# Shaping a nanobody against a bacterial methyltransferase

Our target was a bacterial class I SAM-dependent methyltransferase, possibly one domain of it.

Target sequence: MNYYQNFNSTILDLVEESAVNFCEFGCGAGSLAQAVKKKIPHARYTGVDIAAEPLAQARHVLDNSILLNLDACPRWDENPQLLASRPSEGFDCIVFGDVLEHLYEPEKSVDQAAHWLRPGGCLIASVPNVQHW

Starting nanobody, numbered sequentially rather than by an antibody scheme: QVQLVQSGGGLVQAGGSLRLSCAASVRLSSIVVIGWYRQAPGKQRELVADIDSDGDTKYADSGKGRFTISRDNAKNTVYLQMNRLKPEDTAVYYCHAYYDGEDVREAWGQGTQVTVSS

Predicted structure:
Amino acid sequence: MNYYQNFNSTILDLVEESAVNFCEFGCGAGSLAQAVKKKIPHARYTGVDIAAEPLAQARHVLDNSILLNLDACPRWDENPQLLASRPSEGFDCIVFGDVLEHLYEPEKSVDQAAHWLRPGGCLIASVPNVQHW
Amino acid sequence: QVQLVQSGGGLVQAGGSLRLSCAASVRLSSIVVIGWYRQAPGKQRELVADIDSDGDTKYADSGKGRFTISRDNAKNTVYLQMNRLKPEDTAVYYCHAYYDGEDVREAWGQGTQVTVSS
Repeated sequence: MNYYQNFNSTILDLVEESAVNFCEFGCGAGSLAQAVKKKIPHARYTGVDIAAEPLAQARHVLDNSILLNLDACPRWDENPQLLASRPSEGFDCIVFGDVLEHLYEPEKSVDQAAHWLRPGGCLIASVPNVQHW
Repeated sequence: QVQLVQSGGGLVQAGGSLRLSCAASVRLSSIVVIGWYRQAPGKQRELVADIDSDGDTKYADSGKGRFTISRDNAKNTVYLQMNRLKPEDTAVYYCHAYYDGEDVREAWGQGTQVTVSS
């Protein structure tokens, strides 16, 4: 069973079809972005990752692709690319895909995400299944 | 450390053309993505166009159909051809590149002013 196919299906069930603006931290090669855009073709999807090669692959489905180490970016509004990707009213959905467990102070990233969500926006986080393959 | 040296730019009347150049201090094949961003006064920095090591391109909507990104591997240089320029294209244009590493490895060029007069 493919971990990302199960996670993507669960996320898709949670996402309202009226959602437009998405941001995913830990987007990898963009599998969730691809799934979201298949369900919501008008979605605007920002993807953030520390790994350059997966992010380059994701460029084809992302509206904004941002190479960023969250631990090195204590204030999101100080990264020009991240700030430029923010919709004026905030994101409809922010996803932390297998990234929070790697941060020194994940609660600070979650707090900033809450400020970057539109009112009523949705915050989703995942952790990897590290048990068996 | 990768250095990006920009050339081109300047003042042009609406409808005119400019070509921006960005020369990398390393071979382009070692760069994952290279391209241009721009920042107009009072605006956020935005993607204009980029190209990956396989030659695959991405264009922002604002310049689509008017701008063309290309590369010359022998000169380690990427070009942005900008045609049918409009006053709203006025901005500082920055070359940007990123490549793999344990930490984020990226480089920005020094910036070049493009001014389009009506």

All the structures and binding effects you will meet here are model predictions, not experimental findings.

## 1. Val104 to Ala

We began in the binder's CDR3 with Val104 to Ala, which gave a predicted gain. The valine had rested against the target's Leu67, Leu68 and Asn69, where a strand runs into a loop. Alanine kept those neighbors and added the target's Ile50. Notice that a smaller side chain made the wider contact, perhaps because it let the loop settle closer. This design became the current lead.

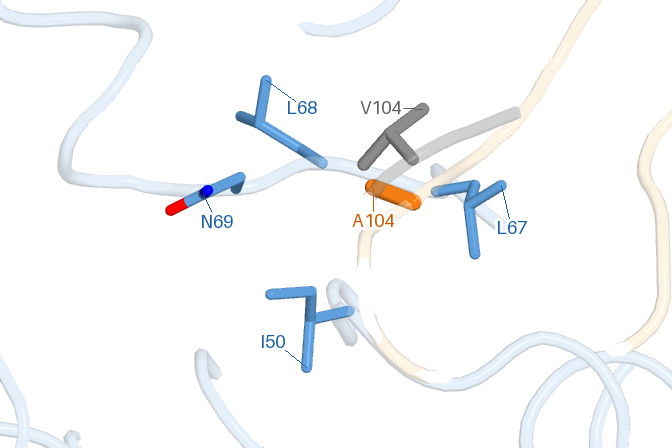
Val104 to Ala beside the target's Ile50, Leu67, Leu68 and Asn69, with the old side chain gray, the new one orange and target residues blue. Throughout, dashed lines are the polar contacts of just the one model drawn; the discussion ignores those that don't recur across predictions.

## 2. Gly101 to Asn

Nearby in CDR3, Gly101 to Asn was expected to hurt. Glycine had only grazed the target's Ile50. Asparagine hydrogen-bonded to the backbone of the target's Ala52 and Glu53 and leaned on Glu53, while the binder's Asp100 lost its close approach to that like-charged glutamate. All this sounds favorable, so the contacts don't explain the loss. The loop may have needed glycine's flexibility, and the current lead kept it.

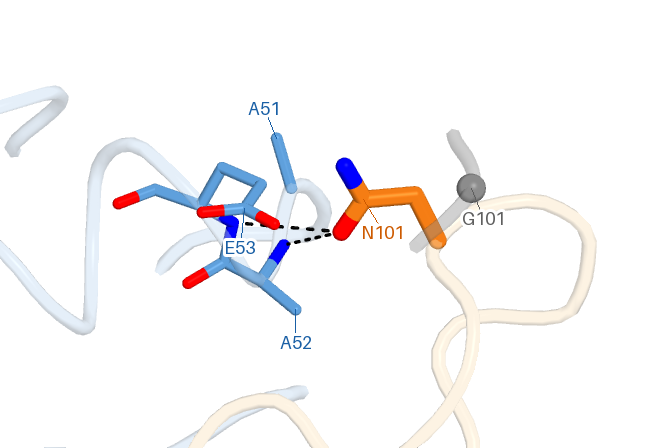
Gly101 to Asn, with the target's Ala51, Ala52 and Glu53.

## 3. Tyr98 to Arg

Tyr98 to Arg, also in CDR3, brought a large predicted loss. The tyrosine had lain against the target's Ala52 and Leu67, a nonpolar patch between helix and strand. With arginine, the binder could no longer be placed reliably. A flexible, charged side chain was probably a poor substitute for a ring on such a surface. Tyrosine stayed.

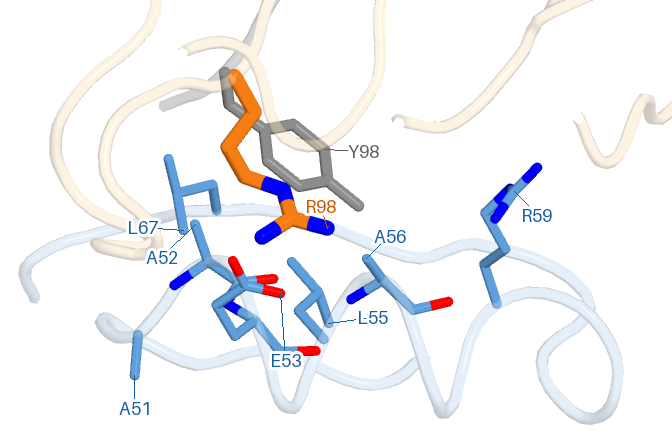
Tyr98 to Arg, laid onto the earlier design's pose, with the target's Ala51, Ala52, Glu53, Leu55, Ala56, Arg59 and Leu67.

## 4. Asp50 to Ser

Over in CDR2, Asp50 to Ser was predicted to be severely damaging. The aspartate had sat against the target's helical Arg59 and formed a salt bridge with it, and the serine variant had no dependable binding position. Serine is shorter and neutral, so the lost charge pairing was the likely cause. The current lead stood.

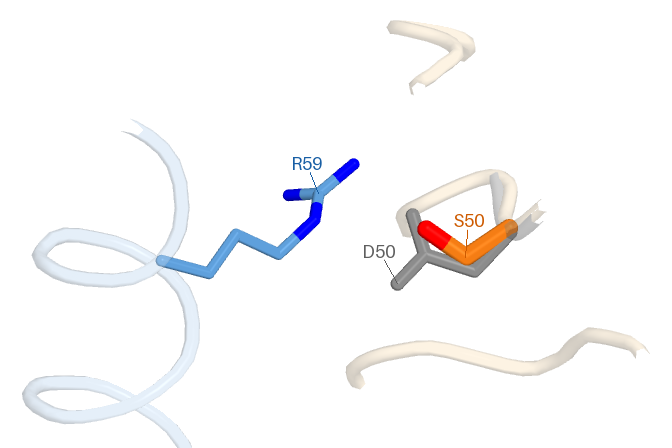
Asp50 to Ser, laid onto the earlier design's pose, with the target's Arg59.

## 5. Tyr99 to Trp

Back in CDR3, Tyr99 to Trp was predicted to be advantageous. Tyrosine had just brushed the target's Ala52, and tryptophan did little more, brushing Ala52 and Leu67. But look next door: the binder's Asp100 gained hydrogen bonds to the backbone of the target's Ala52 and Glu53, although the binder's Ala104 let go of Ile50. The larger ring may have worked indirectly, by positioning the loop. Trp99 joined Ala104 in the current lead.

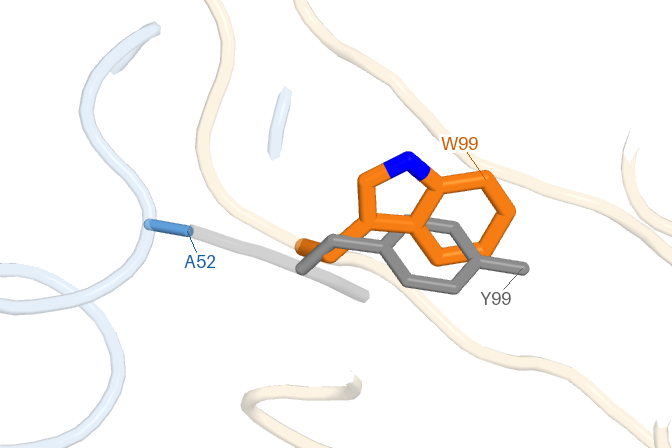
Tyr99 to Trp, with the target's Ala52.

## 6. His96 to Gln

His96 to Gln, at the base of CDR3, came out far inferior by the score. Histidine had only skimmed the target's Gln81, and glutamine held no lasting contact. The binder's Asp50 and Asp52 came to rest against the target's Arg59, while its Asp100 lost the hydrogen bond to the target's Glu53 backbone. Such modest shifts hardly account for so large a loss. Histidine may have been supporting the loop's shape, and it was retained.

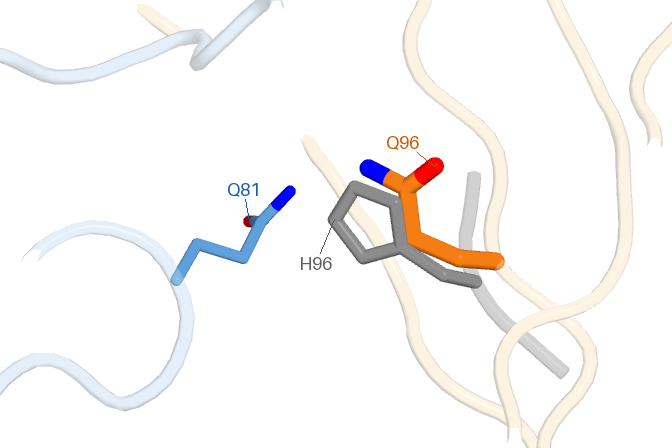
His96 to Gln, with the target's Gln81.

## 7. Val32 to Ile, Tyr98 to Glu and Ala104 to Asp

This step combined Val32 to Ile in CDR1 with Tyr98 to Glu and Ala104 to Asp in CDR3, for a steep predicted loss. On the target, the valine had touched Ala52 and Glu53, the tyrosine by now covered Ala52, Leu55 and Leu67, and the alanine met Leu67 and Leu68. Afterwards, the docking was uncertain. Bringing carboxylates to a leucine-rich surface was plausibly costly, but we cannot divide the blame among the changes. None was kept.

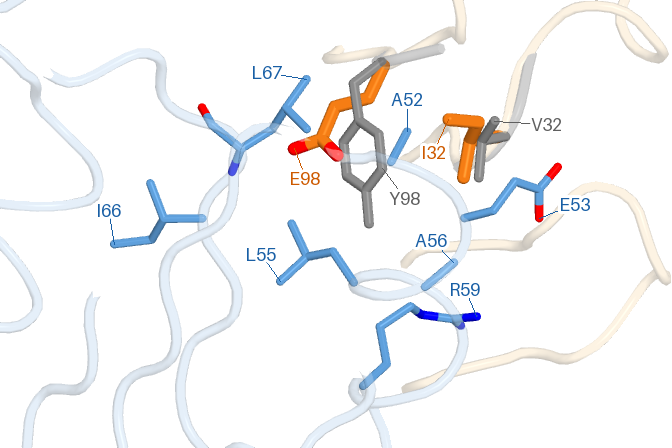
Tyr98 to Glu and Val32 to Ile, laid onto the earlier design's pose, with the target's Ala52, Glu53, Leu55, Ala56, Arg59, Ile66 and Leu67.

## 8. Val33 to Leu, Asp50 to Glu and Asp100 to Phe

Val33 to Leu, Asp50 to Glu and Asp100 to Phe, one in each CDR, were together expected to hurt badly. The binder's Val33 had nestled against the target's Ala56 and Arg59, and its Asp50 had paired with that arginine. Its Asp100 had bonded to the target's Ala52 and Glu53 backbone, despite the nearby like charge. No trustworthy arrangement emerged for the variant. Every replacement was larger, and phenylalanine cannot make those side-chain hydrogen bonds, so crowding or lost bonding could have been responsible. The current lead was unchanged.

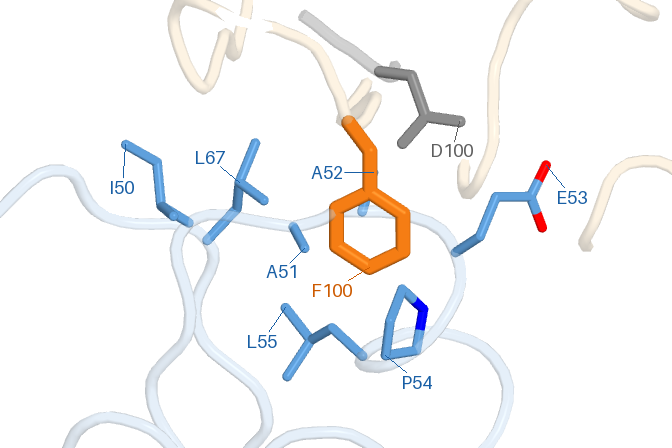
Asp100 to Phe, laid onto the earlier design's pose, with the target's Ile50, Ala51, Ala52, Glu53, Pro54, Leu55 and Leu67.

## 9. Tyr98 to Gln

The binder's Tyr98 to Gln produced a large predicted loss. Where tyrosine had spanned the target's Ala52, Leu55 and Leu67, glutamine reached only Leu67. Glutamine is neutral, so unwanted charge could not be the whole story at this position. What both it and arginine lacked was a broad aromatic face to cover the patch. We carried on with tyrosine.

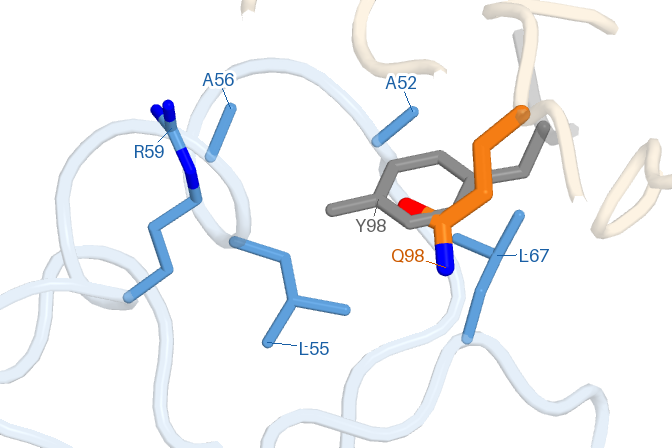
Tyr98 to Gln, with the target's Ala52, Leu55, Ala56, Arg59 and Leu67.

## 10. His96 to Ser

His96 to Ser in the binder was predicted to be highly damaging. Histidine's contact with the target's Gln81 had been marginal, yet with serine the whole complex became uncertain. Put that beside the glutamine result, and it suggests that the ring had a structural role that neither polar substitute could fill. His96 remained.

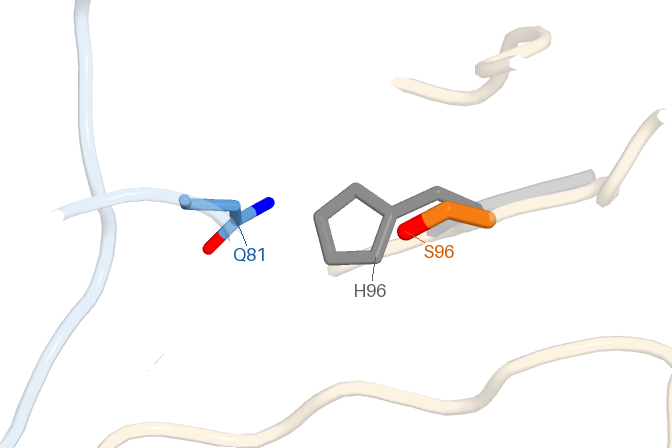
His96 to Ser, with the target's Gln81.

## 11. Ala104 to Asn

Ala104 to Asn in CDR3 was predicted to be tolerated, leaving the design about level. Alanine had touched the target's Leu67 and Leu68, whereas asparagine made no persistent contact. The binder's neighboring Arg105 settled against Leu67 instead, which may have compensated. So the loop seemed to have more than one way to meet this strand. With nothing gained, the current lead kept alanine.

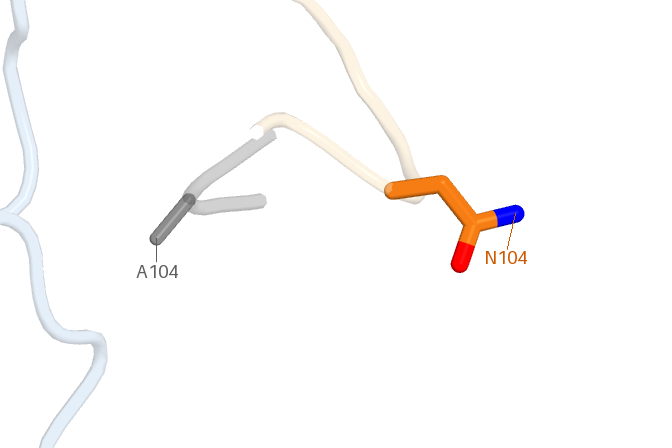
Ala104 to Asn, with the old binder laid onto the new pose and no target residue close enough to be drawn.

## 12. Tyr98 to Phe

With the binder's Tyr98 to Phe, the prediction was essentially unchanged. Phenylalanine covered the target's Ala52, Leu55 and Leu67 just as tyrosine had. This is a clean comparison, because only the hydroxyl was removed. We can infer that the ring was doing the work and the hydroxyl added little. The current lead continued with tyrosine.

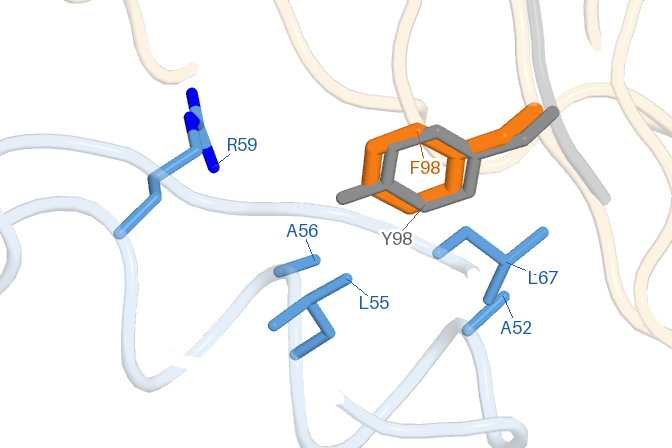
Tyr98 to Phe, with the target's Ala52, Leu55, Ala56, Arg59 and Leu67.

## 13. Lys58 to Gln

In CDR2, Lys58 to Gln was far inferior by the score. Lysine had lain along the target's Arg59 and hydrogen-bonded to the backbone of Arg59 and Leu62, where the helix gives way to a loop. The glutamine variant found no convincing placement. Exposed carbonyls at a helix end suit a positive amine, and the shorter, neutral amide probably could not stand in for it. Lysine was kept.

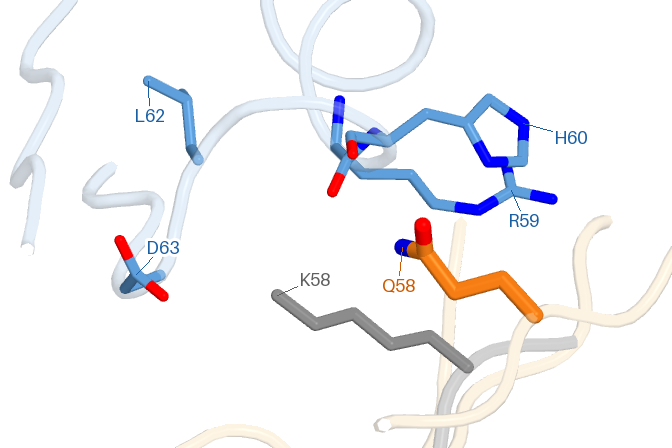
Lys58 to Gln, with the target's Arg59, His60, Leu62 and Asp63.

## 14. Ile34 to Val, Asp103 to Gly and Arg105 to Gln

Ile34 to Val in CDR1, with Asp103 to Gly and Arg105 to Gln in CDR3, was expected to help. Position 34 had no stable target contact either way. Glycine gave up the aspartate's hydrogen bond to the target's Asn69 and merely skimmed Ile50 and Asn69, while glutamine, like arginine, grazed the target's Leu67. Elsewhere, the binder's Asp56 gained a salt bridge to the target's Arg59. A subtle reseating may explain the gain, though no single change can claim it. All three entered the current lead.

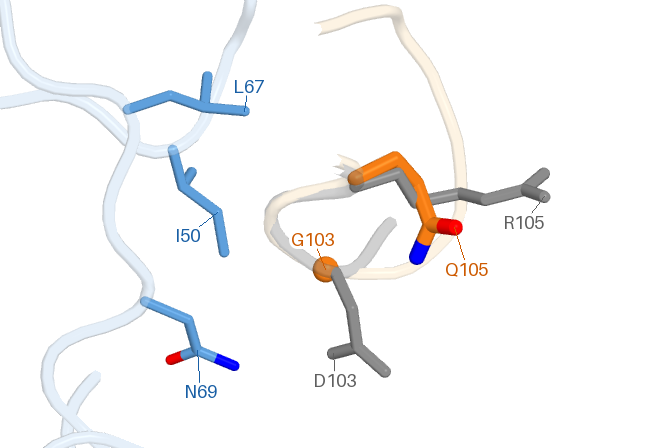
Asp103 to Gly and Arg105 to Gln, with the target's Ile50, Leu67 and Asn69.

## 15. Val33 to Gly, Tyr98 to Met and Gly103 to Glu

Together, the binder's Val33 to Gly, Tyr98 to Met and Gly103 to Glu gave a heavy predicted loss. On the target, valine had met Ala56 and Arg59, tyrosine had covered its nonpolar patch, and glycine had passed close to Ile50 and Asn69. The variant's position could not be established. Stripping away both the valine side chain and the ring probably undermined the fit against the helix, though the glutamate may have contributed too. The current lead held.

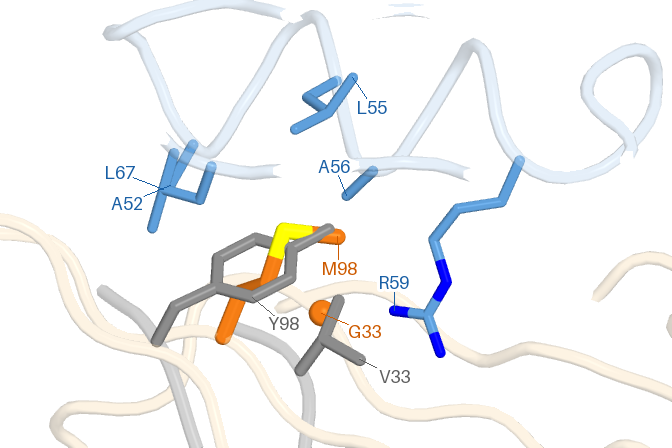
Tyr98 to Met and Val33 to Gly, with the target's Ala52, Leu55, Ala56, Arg59 and Leu67.

## 16. Asp50 to Tyr, Tyr98 to Ser and Asp100 to Leu

The binder's Asp50 to Tyr, Tyr98 to Ser and Asp100 to Leu were jointly predicted to be very damaging. The original residues had supplied a salt bridge to the target's Arg59, the ring over its Ala52, Leu55 and Leu67, and a hydrogen bond to its Ala52 backbone. The replacements were ill suited to those jobs, and no reliable complex was predicted. The loss fit the earlier single changes at positions 50 and 98, but told us nothing separate about position 100. The changes were dropped.

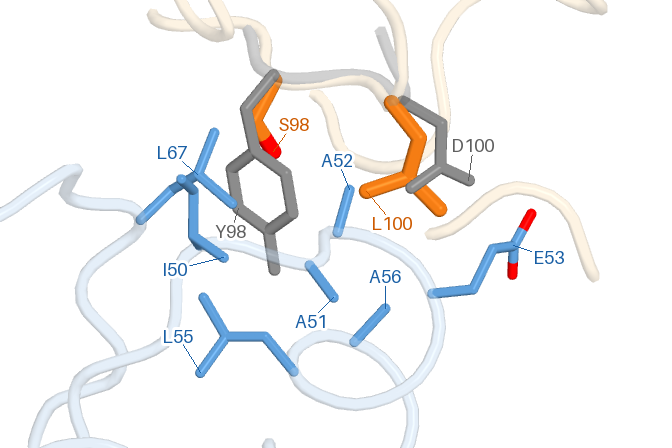
Asp100 to Leu and Tyr98 to Ser, laid onto the earlier design's pose, with the target's Ile50, Ala51, Ala52, Glu53, Leu55, Ala56 and Leu67.

## What this target wants

The best design came from step 14, carrying Ile34 to Val, Tyr99 to Trp, Asp103 to Gly, Val104 to Ala and Arg105 to Gln. It was far superior to the start by the score, and its interface was predicted with confidence.

Final sequence: QVQLVQSGGGLVQAGGSLRLSCAASVRLSSIVVVGWYRQAPGKQRELVADIDSDGDTKYADSGKGRFTISRDNAKNTVYLQMNRLKPEDTAVYYCHAYWDGEGAQEAWGQGTQVTVSS

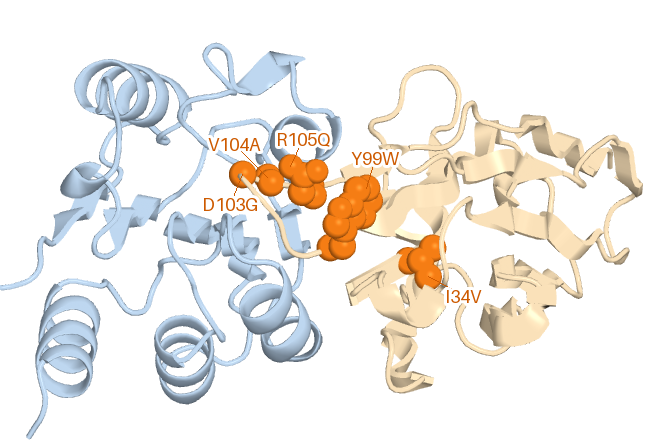
The whole final complex, with the target pale blue, the binder pale orange and side chains that differ from the start as orange spheres.

So what should you take away? The predictions favor surrounding the target's Arg59 with acidic side chains, here the binder's Asp50, Asp52 and Asp56, with Lys58 reaching the backbone at the helix end. They favor an aromatic ring at binder position 98, tyrosine or phenylalanine, over the target's Ala52, Leu55 and Leu67.

Around that core, the binder's Val32 and Val33 rested on the helix and its Asp100 bonded to the helix backbone, although none was changed alone. The binder's framework residues Tyr37, Gln44, Arg45 and Trp108 met the target's Pro80, Gln81, Leu83 and Ala84, and went untested. At the edges, the predictions favor tryptophan at binder position 99 and alanine over valine at 104, where asparagine was also tolerated.

They argue against polar or charged replacements for the ring at binder position 98, and against neutralizing the binder's Asp50 or Lys58. They also favor leaving its His96 and Gly101 in place: both made only faint contact with the target, yet every replacement tried brought a predicted loss.